# An antibody Fv against a zinc-finger domain protein

The starting design was an antibody Fv, made of heavy-chain (HC) and light-chain (LC) variable domains, seated against the strands and loops of a transcription factor zinc-finger domain-containing protein from the Nitrospinae/Tectomicrobia group. All structures and outcomes were computed, not measured.

Target sequence: MTADERRLLCPTCGMMIPIPDGTRPGDMFECPNCAGIMLRLGEKNGEEVLLPVQMISCPSCGERIPIDEETPVGTAVRHDGVDYVLTKEFGAFALEAV

Starting design: VH: QVQLQESGPGLVKPSETLSLTCAVSGYSDLSDFVVGWIRQPPGKGLEWIGSIDYGGSTYYNPSLKSRVTISVDTSKNQFSLKLSSVTAADTAVYYCAGLNKGNRKKVNWGQGTLVTVSS VL: QSVLTQPPSVSAAPGQKVTISCSGSSSNVGSYFLSWYQQLPGTAPKRLIYDFDKRSSGIPDRFSGSKSGTSATLGITGLQTGDEADYYCGTDDDDYDYVFGGGTKLEIK

The two are predicted to dock like this:
Amino acid sequence: MTADERRLLCPTCGMMIPIPDGTRPGDMFECPNCAGIMLRLGEKNGEEVLLPVQMISCPSCGERIPIDEETPVGTAVRHDGVDYVLTKEFGAFALEAV
Amino acid sequence: QVQLQESGPGLVKPSETLSLTCAVSGYSDLSDFVVGWIRQPPGKGLEWIGSIDYGGSTYYNPSLKSRVTISVDTSKNQFSLKLSSVTAADTAVYYCAGLNKGNRKKVNWGQGTLVTVSS
Amino acid sequence: QSVLTQPPSVSAAPGQKVTISCSGSSSNVGSYFLSWYQQLPGTAPKRLIYDFDKRSSGIPDRFSGSKSGTSATLGITGLQTGDEADYYCGTDDDDYDYVFGGGTKLEIK
């Protein structure tokens, strides 16, 4: 029996990286190979995948909000009682208050 | 008033690394700030190179990604661009442009700096 | 060539109006918000319009923007000789992250 180290492809660096024990669907962790890259354990086509995540600051309260890179622009985001629309500029997500 | 200023060598030899700095002044809280690097070859249009937020997340033009590194030094409010293995095709005016995600009505551009790649 | 297509040039007389088009696709203009930039001769660009139709700070209301399908349009009314410049559209893209159009030279005759 080989050790049960679960590995998945990091979409940023292209390496098969170990998934921390106890990681549940929707949990995030930093890629151990590419510093500063946040990943979410997700699912595509019935298979587990790692999805890149941007961390952006809430304009009203300053908390960091995780936004999956695949999230469509125009998506409604509600945080701390304020309604936002997800936008982008220069590749970076931002929140526009409604 | 937020101001951006590019600096770096105006002449770079082929195959070497182009290195530029964008200094941001006139503001005390850059936590929502994003800096984009844009270049413009003489007589031609604008090309986005990449961007970085103040937290260090980077976004790169895929056509340049293998040669580009963008970074931030938050202690100095300075953003850096490095472009490796340059050729004459990399001769351009290089701009940095900054936007505040919390006040999206304003985008500030630096004056630009010409970098010539020549022997 | 450019992912976003703009006419190479347009011209009009002072006081008239002009529109500048930016044609994209579902992977950019159809999916993301778009900005318009003005570049006066010898200067850095400045952003006129963001999110298709919102004016940046200090931009007069004779500059306007709109979207139809996968195309965007910059409108300029009350043309002044100081409006003579190159104009670029820019937006995010599924494949290239951020792209500019090829630019449009506005001549005031």

Numbering is sequential along each chain. Binder residues carry HC or LC, and unprefixed residues belong to the target.

The Fv surrounded the target loop at F90 and G91, with HC W48, HC S51, HC A97, HC L99 and LC Y98 all against F90. HC R104 formed salt bridges with E89 and E96, and LC R47 paired with E89. To one side, LC Y32 and LC F33 covered V73.

## 1. HC D32T, HC G36W, HC S51W, LC S31W

HC S51 lay against F90 and hydrogen-bonded to its backbone, while HC D32, HC G36 and LC S31 only grazed S57, F90 and V73, respectively. The predicted outcome was a loss of affinity relative to the reference (the best design so far, here the starting one). The mutant could not be placed with confidence. Tryptophans at small positions may have crowded F90, but no mutation was tested separately.

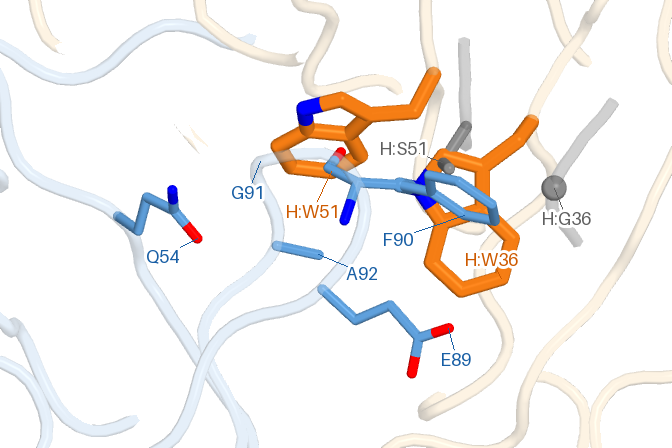
HC S51W and HC G36W near target E89, F90 and G91, with old side chains gray, new ones orange and target residues blue. Throughout, dashed lines are the polar contacts of just the one model drawn; some don't hold up in repeat predictions, and the text doesn't count them.

## 2. HC R104H, LC S31N, LC Y98E

HC R104 bridged E89 and E96 and touched T87, LC Y98 met F90, and LC S31 skimmed V73. The computed verdict was neutral for binding, and the reference was kept.

HC H104 gave up the salt bridges but hydrogen-bonded to T87 and contacted K88, E89 and A94. LC E98 stayed against F90 while bringing a like charge near E89, and LC N31 remained peripheral. New links from LC Y37 to E89 and LC D97 to K88 may have offset the costs.

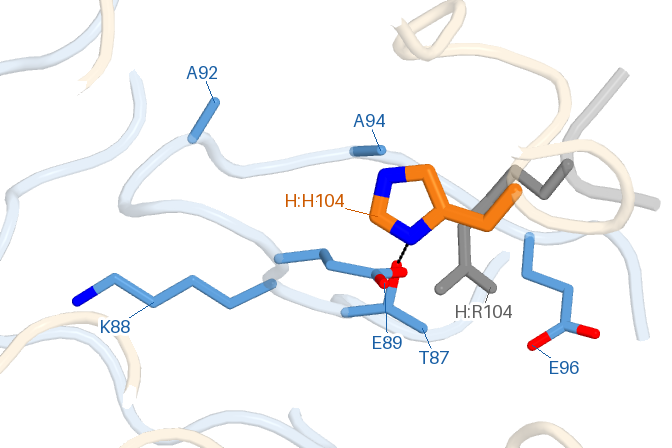
HC R104H with target T87, K88, E89, A94 and E96.

## 3. HC D32Y, LC S35V, LC D92H

LC D92 rested on K88 and hydrogen-bonded to the G91 backbone. HC D32 and LC S35 made marginal contact with S57 and E89, respectively. The modelled interface after these mutations was plausibly less stable, and they were dropped. No reliable pose emerged, so contacts could not explain the decline.

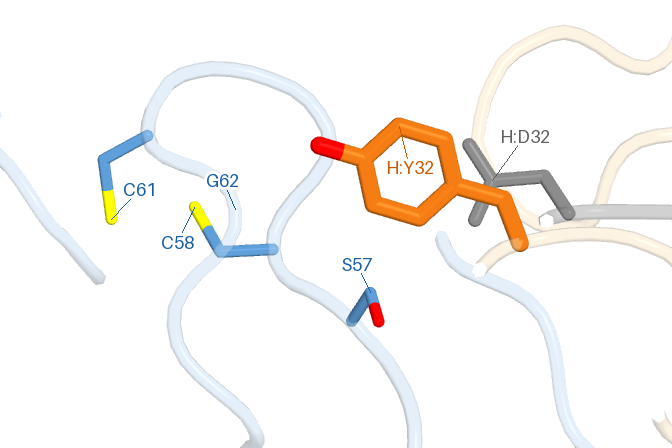
HC D32Y with target S57, C58, C61 and G62.

## 4. HC S51D, LC Y32V, LC F33L, LC S35Y

HC S51 held the F90 backbone, LC Y32 touched V73 and K88, LC F33 touched V73 and T87, and LC S35 just reached E89. This mutant was a weaker predicted hit than the reference. Its placement was uncertain, although burying an aspartate beside F90 or shrinking the aromatic cover over V73 could have been costly.

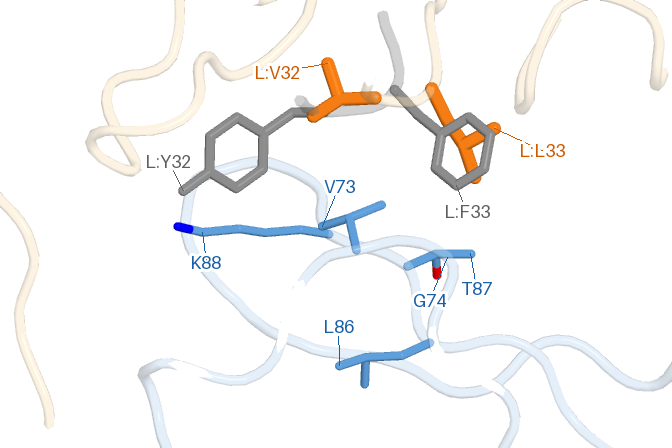
LC F33L and LC Y32V with target V73, T87 and K88.

## 5. HC D32H, HC V34F, LC F33N, LC D92I

HC D32 brushed S57, HC V34 met A92, LC F33 covered V73 and T87, and LC D92 engaged K88 and the G91 backbone. The net effect was to reduce predicted binding, so the starting design remained the reference. Again the model settled on no dependable pose. Isoleucine cannot make a side-chain hydrogen bond to G91, which was one possible cost among several.

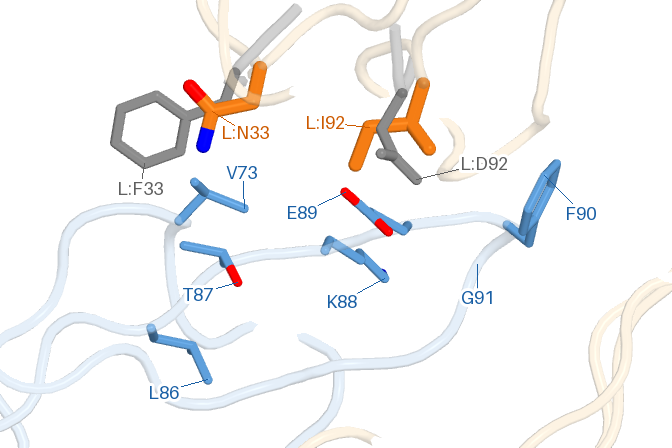
LC F33N and LC D92I with target V73, T87, K88 and G91.

## 6. HC K101R

HC K101, in the third heavy-chain binding loop, lay against A94. The predicted outcome was a large gain of affinity, and this mutant became the reference.

HC R101 kept the A94 contact, reached I56 and hydrogen-bonded to the F93 backbone, despite approaching the like charge of R64. Elsewhere, HC I38 replaced HC A97 against F90, and HC R104 left T87. Arginine's longer reach and flat, donor-rich guanidinium group probably suited a site offering both nonpolar side chains and accessible backbone.

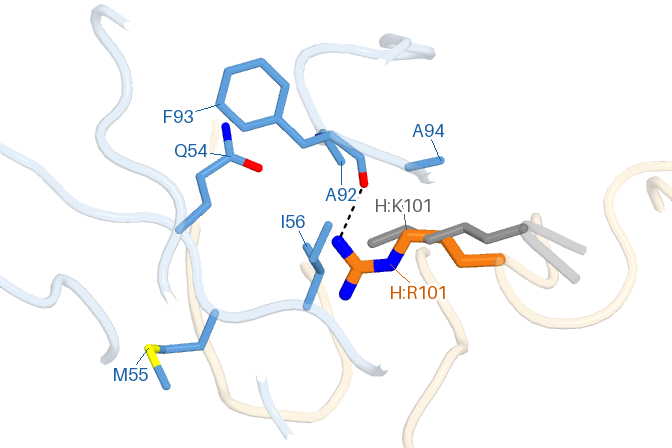
HC K101R with target Q54, I56, F93 and A94.

## 7. HC G55S

HC G55, in the second heavy-chain loop, scarcely reached target G36. The change was computed to be neutral for binding and was not retained. The serine found no steady partner, consistent with a position at the rim of the interface.

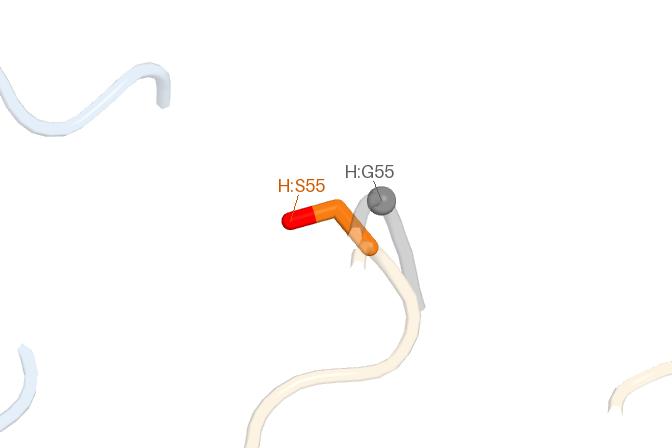
HC G55S, with no target residue near enough to be drawn.

## 8. LC Y32V

LC Y32, in the first light-chain loop, leaned on V73 and K88. The modelled interface was plausibly as stable as before, and the reference stood. Valine only grazed V73, suggesting that the ring's contacts contributed little and that this mutation alone was unlikely to explain mutant 4.

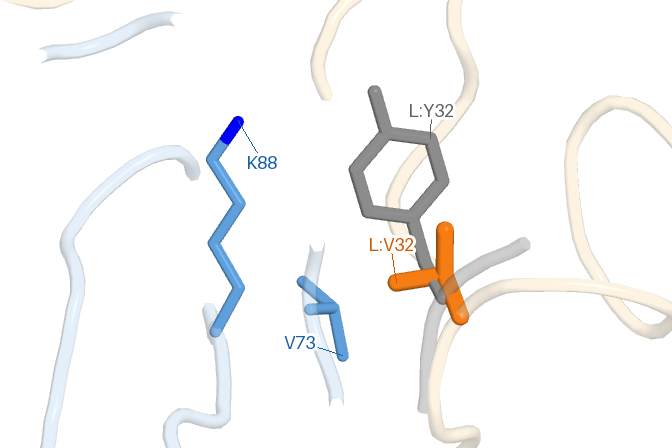
LC Y32V with target V73 and K88.

## 9. LC D51N

In the reference, LC D51 of the second light-chain loop hydrogen-bonded to T87 while sitting near the like charge of E96. The mutant was a weaker predicted hit and was set aside.

LC N51 bonded to E96 instead of T87, while HC D32 gained contact with S57 and HC A97 with F90. The T87 bond may have been worth more than relief of the apparent repulsion, though the contacts did not settle this.

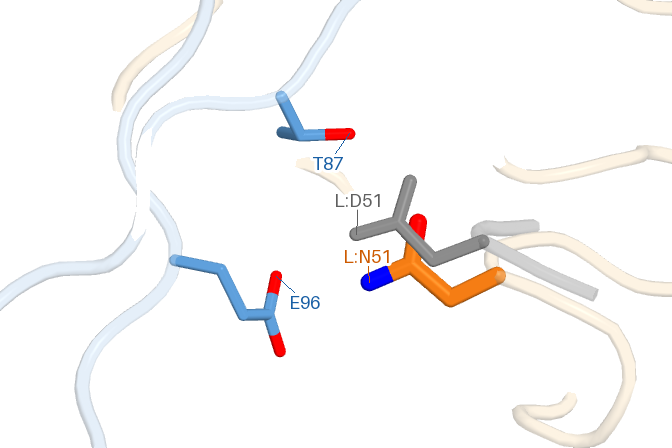
LC D51N with target T87 and E96.

## 10. HC S31A, HC Y59L, HC R104G, LC Y50P

HC Y59 bonded to Q54 and covered G91 and A92, while HC R104 paired with E89 and E96 and touched A94. HC S31 skirted S57 and R64, and LC Y50 skirted E89 and E96. Together the mutations reduced predicted binding, and none was kept.

HC L59 retained only G91, HC G104 exchanged the salt bridges for a backbone bond to L95, and HC A31 and LC P50 had no lasting contacts. The bonds from HC R101 to F93 and LC D51 to T87 also disappeared, so the cost was probably distributed.

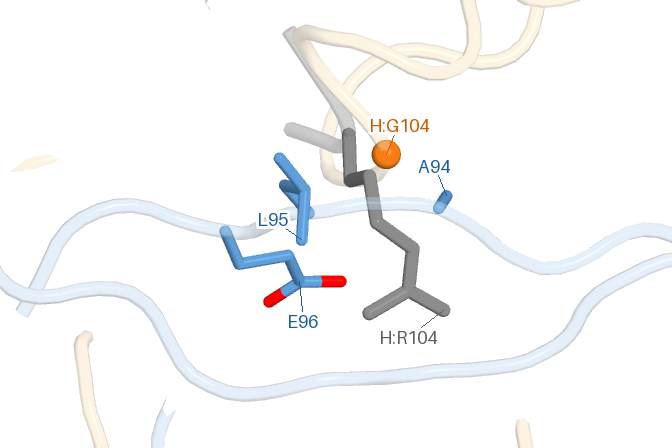
HC R104G with target A94, L95 and E96, the old binder overlaid on the new pose.

## 11. HC S31T, HC G55S, LC F33Y, LC D51E

LC F33 covered V73, V85 and T87, and LC D51 bonded to T87. HC S31 lay at the fringe near S57 and R64, as did HC G55 near target G36. A large loss of affinity was predicted, leaving the reference unchanged.

The pose shifted. HC S55 bonded to the M55 backbone, but HC T31, LC Y33 and LC E51 held no steady contacts, and HC I38, HC W48 and HC S51 came away from F90. These individually conservative changes seemed, in combination, to have unseated the Fv.

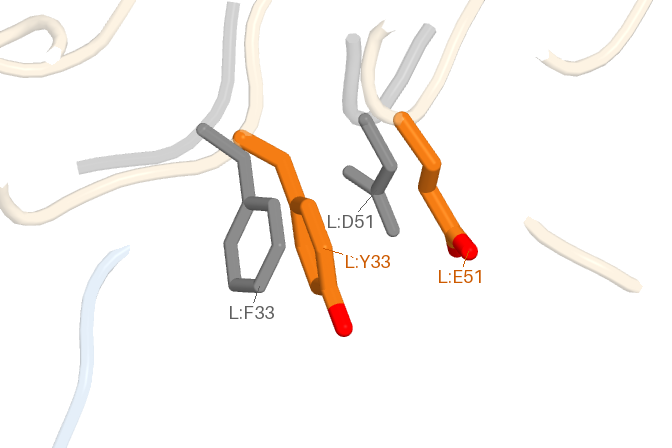
LC F33Y and LC D51E, the old binder overlaid on the new pose, with no target residue close enough to draw.

## 12. HC V34F, LC Y32I, LC S35G, LC D51Y

HC V34 touched A92, LC Y32 met V73 and K88, LC S35 grazed E89, and LC D51 bonded to T87. The computed verdict was strongly destabilizing for binding, and the mutant was discarded.

HC F34 reached F90 as well as A92, LC I32 and LC Y51 both settled on V85 and T87, and LC G35 lost contact. However, LC F33 left V73 and T87, and the bonds from LC D51 to T87 and LC D92 to G91 were gone. The new packing apparently displaced more useful interactions.

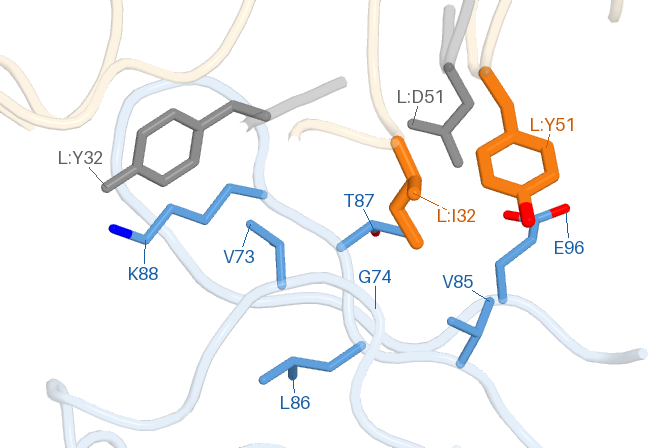
LC D51Y and LC Y32I with target V73, G74, V85, T87 and E96.

## 13. HC Y59F, HC G102V, LC D92E

HC Y59 bonded to Q54 and lay over G91 and A92, HC G102 had no steady partner, and LC D92 engaged K88 and the G91 backbone. The modelled interface was plausibly more stable, and all three mutations joined HC K101R in the reference.

HC F59 kept the ring contacts without the Q54 bond, which HC R101 now supplied while leaving A94. HC V102 reached S57 and P59, and the longer LC E92 bonded to the backbones of both F90 and G91. Either added nonpolar contact or a better grip on the loop could have helped; their contributions were not separated.

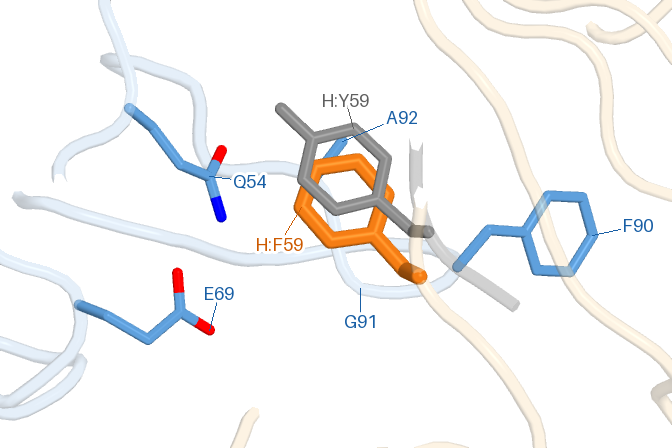
HC Y59F with target Q54, G91 and A92.

## 14. HC D32N, HC L99Y, HC V107Q, LC V29I

HC D32 now hydrogen-bonded to S57, HC L99 lay against E89 and F90, HC V107 brushed E89, and LC V29 had no stable target contact. The mutant was a stronger predicted hit and, with all four mutations, became the reference.

HC Y99 preserved the packing and added bonds to the E89 and A92 backbones. HC Q107 bonded to E89 and touched F90, HC N32 bonded to the S57 backbone, and LC I29 stayed out of contact. HC R101 also regained A94 and formed a backbone bond with L95. Combining packing with hydrogen bonding probably helped, although no single mutation could be credited.

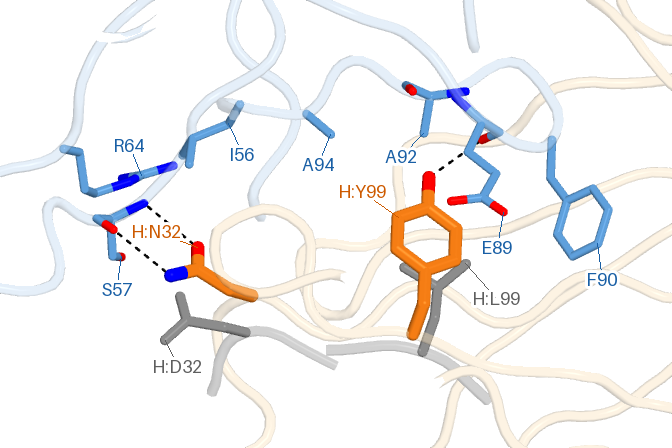
HC L99Y and HC D32N with target S57, E89, F90 and A92.

## 15. HC N32D, HC F59Y, HC R101K, LC E92Y

HC N32 held S57, and HC F59 covered Q54, G91 and A92. HC R101 engaged Q54, I56 and F93 through L95, while LC E92 bonded to the F90 and G91 backbones. The effect was to reduce predicted binding sharply, and the reference was retained.

HC D32 gained a salt bridge with R64, and HC Y59 recovered its Q54 bond. However, HC K101 lost Q54, I56 and F93, and LC Y92 touched K88 and G91 without hydrogen bonding. These losses likely dominated, in line with the preference for arginine isolated in mutant 6.

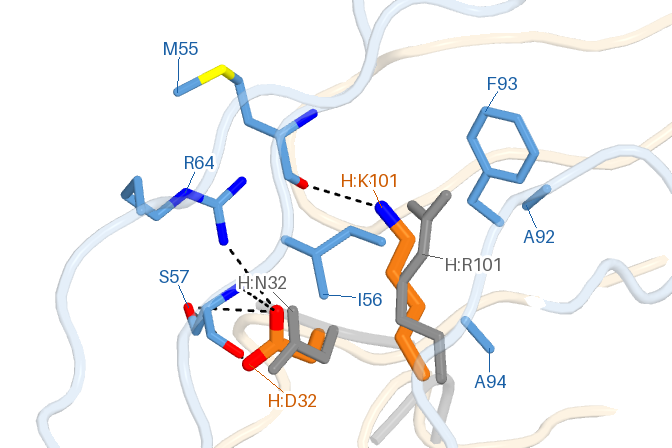
HC R101K and HC N32D with target I56, S57, R64, F93 and A94.

## The final design and what the target favored

Mutant 14 was the best overall, with far better predicted binding than the start. It carried HC D32N, HC Y59F, HC L99Y, HC K101R, HC G102V, HC V107Q, LC V29I and LC D92E.

Final design: VH: QVQLQESGPGLVKPSETLSLTCAVSGYSDLSNFVVGWIRQPPGKGLEWIGSIDYGGSTFYNPSLKSRVTISVDTSKNQFSLKLSSVTAADTAVYYCAGYNRVNRKKQNWGQGTLVTVSS VL: QSVLTQPPSVSAAPGQKVTISCSGSSSNIGSYFLSWYQQLPGTAPKRLIYDFDKRSSGIPDRFSGSKSGTSATLGITGLQTGDEADYYCGTEDDDYDYVFGGGTKLEIK

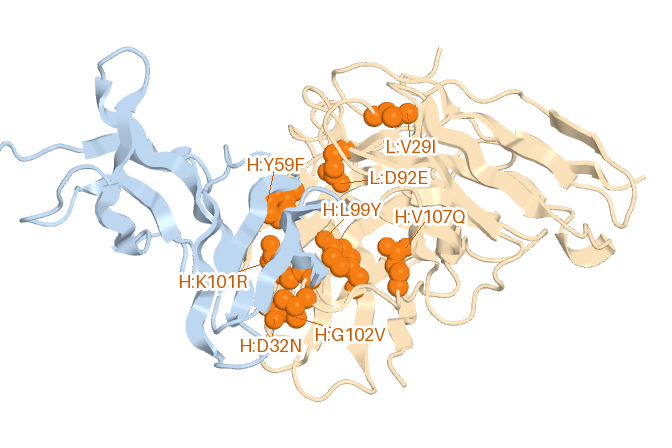
The final complex, with the target pale blue, the binder pale orange and side chains differing from the start as orange spheres.

The predictions favored enclosing F90 with nonpolar and aromatic side chains (HC I38, HC W48, HC Y99 and LC Y98) beside a small, hydrogen-bonding HC S51. They also favored side chains that reached target backbone. Arginine at HC 101 had the clearest support, while asparagine at HC 32, tyrosine at HC 99 and glutamate at LC 92 were supported only in combinations. The best design met the acidic E89 with HC R104, LC R47 and HC Q107, kept phenylalanines at HC 59 and LC 33, and held T87 with LC D51.

Single changes at HC 55 and LC 32 were tolerated. The predictions argued against replacing LC D51 merely to relieve charge repulsion. Less directly, since the evidence came from combined mutations, they disfavored adding bulk or charge at HC 51, replacing LC F33, and exchanging the acidic residue at LC 92 for a ring or a nonpolar side chain.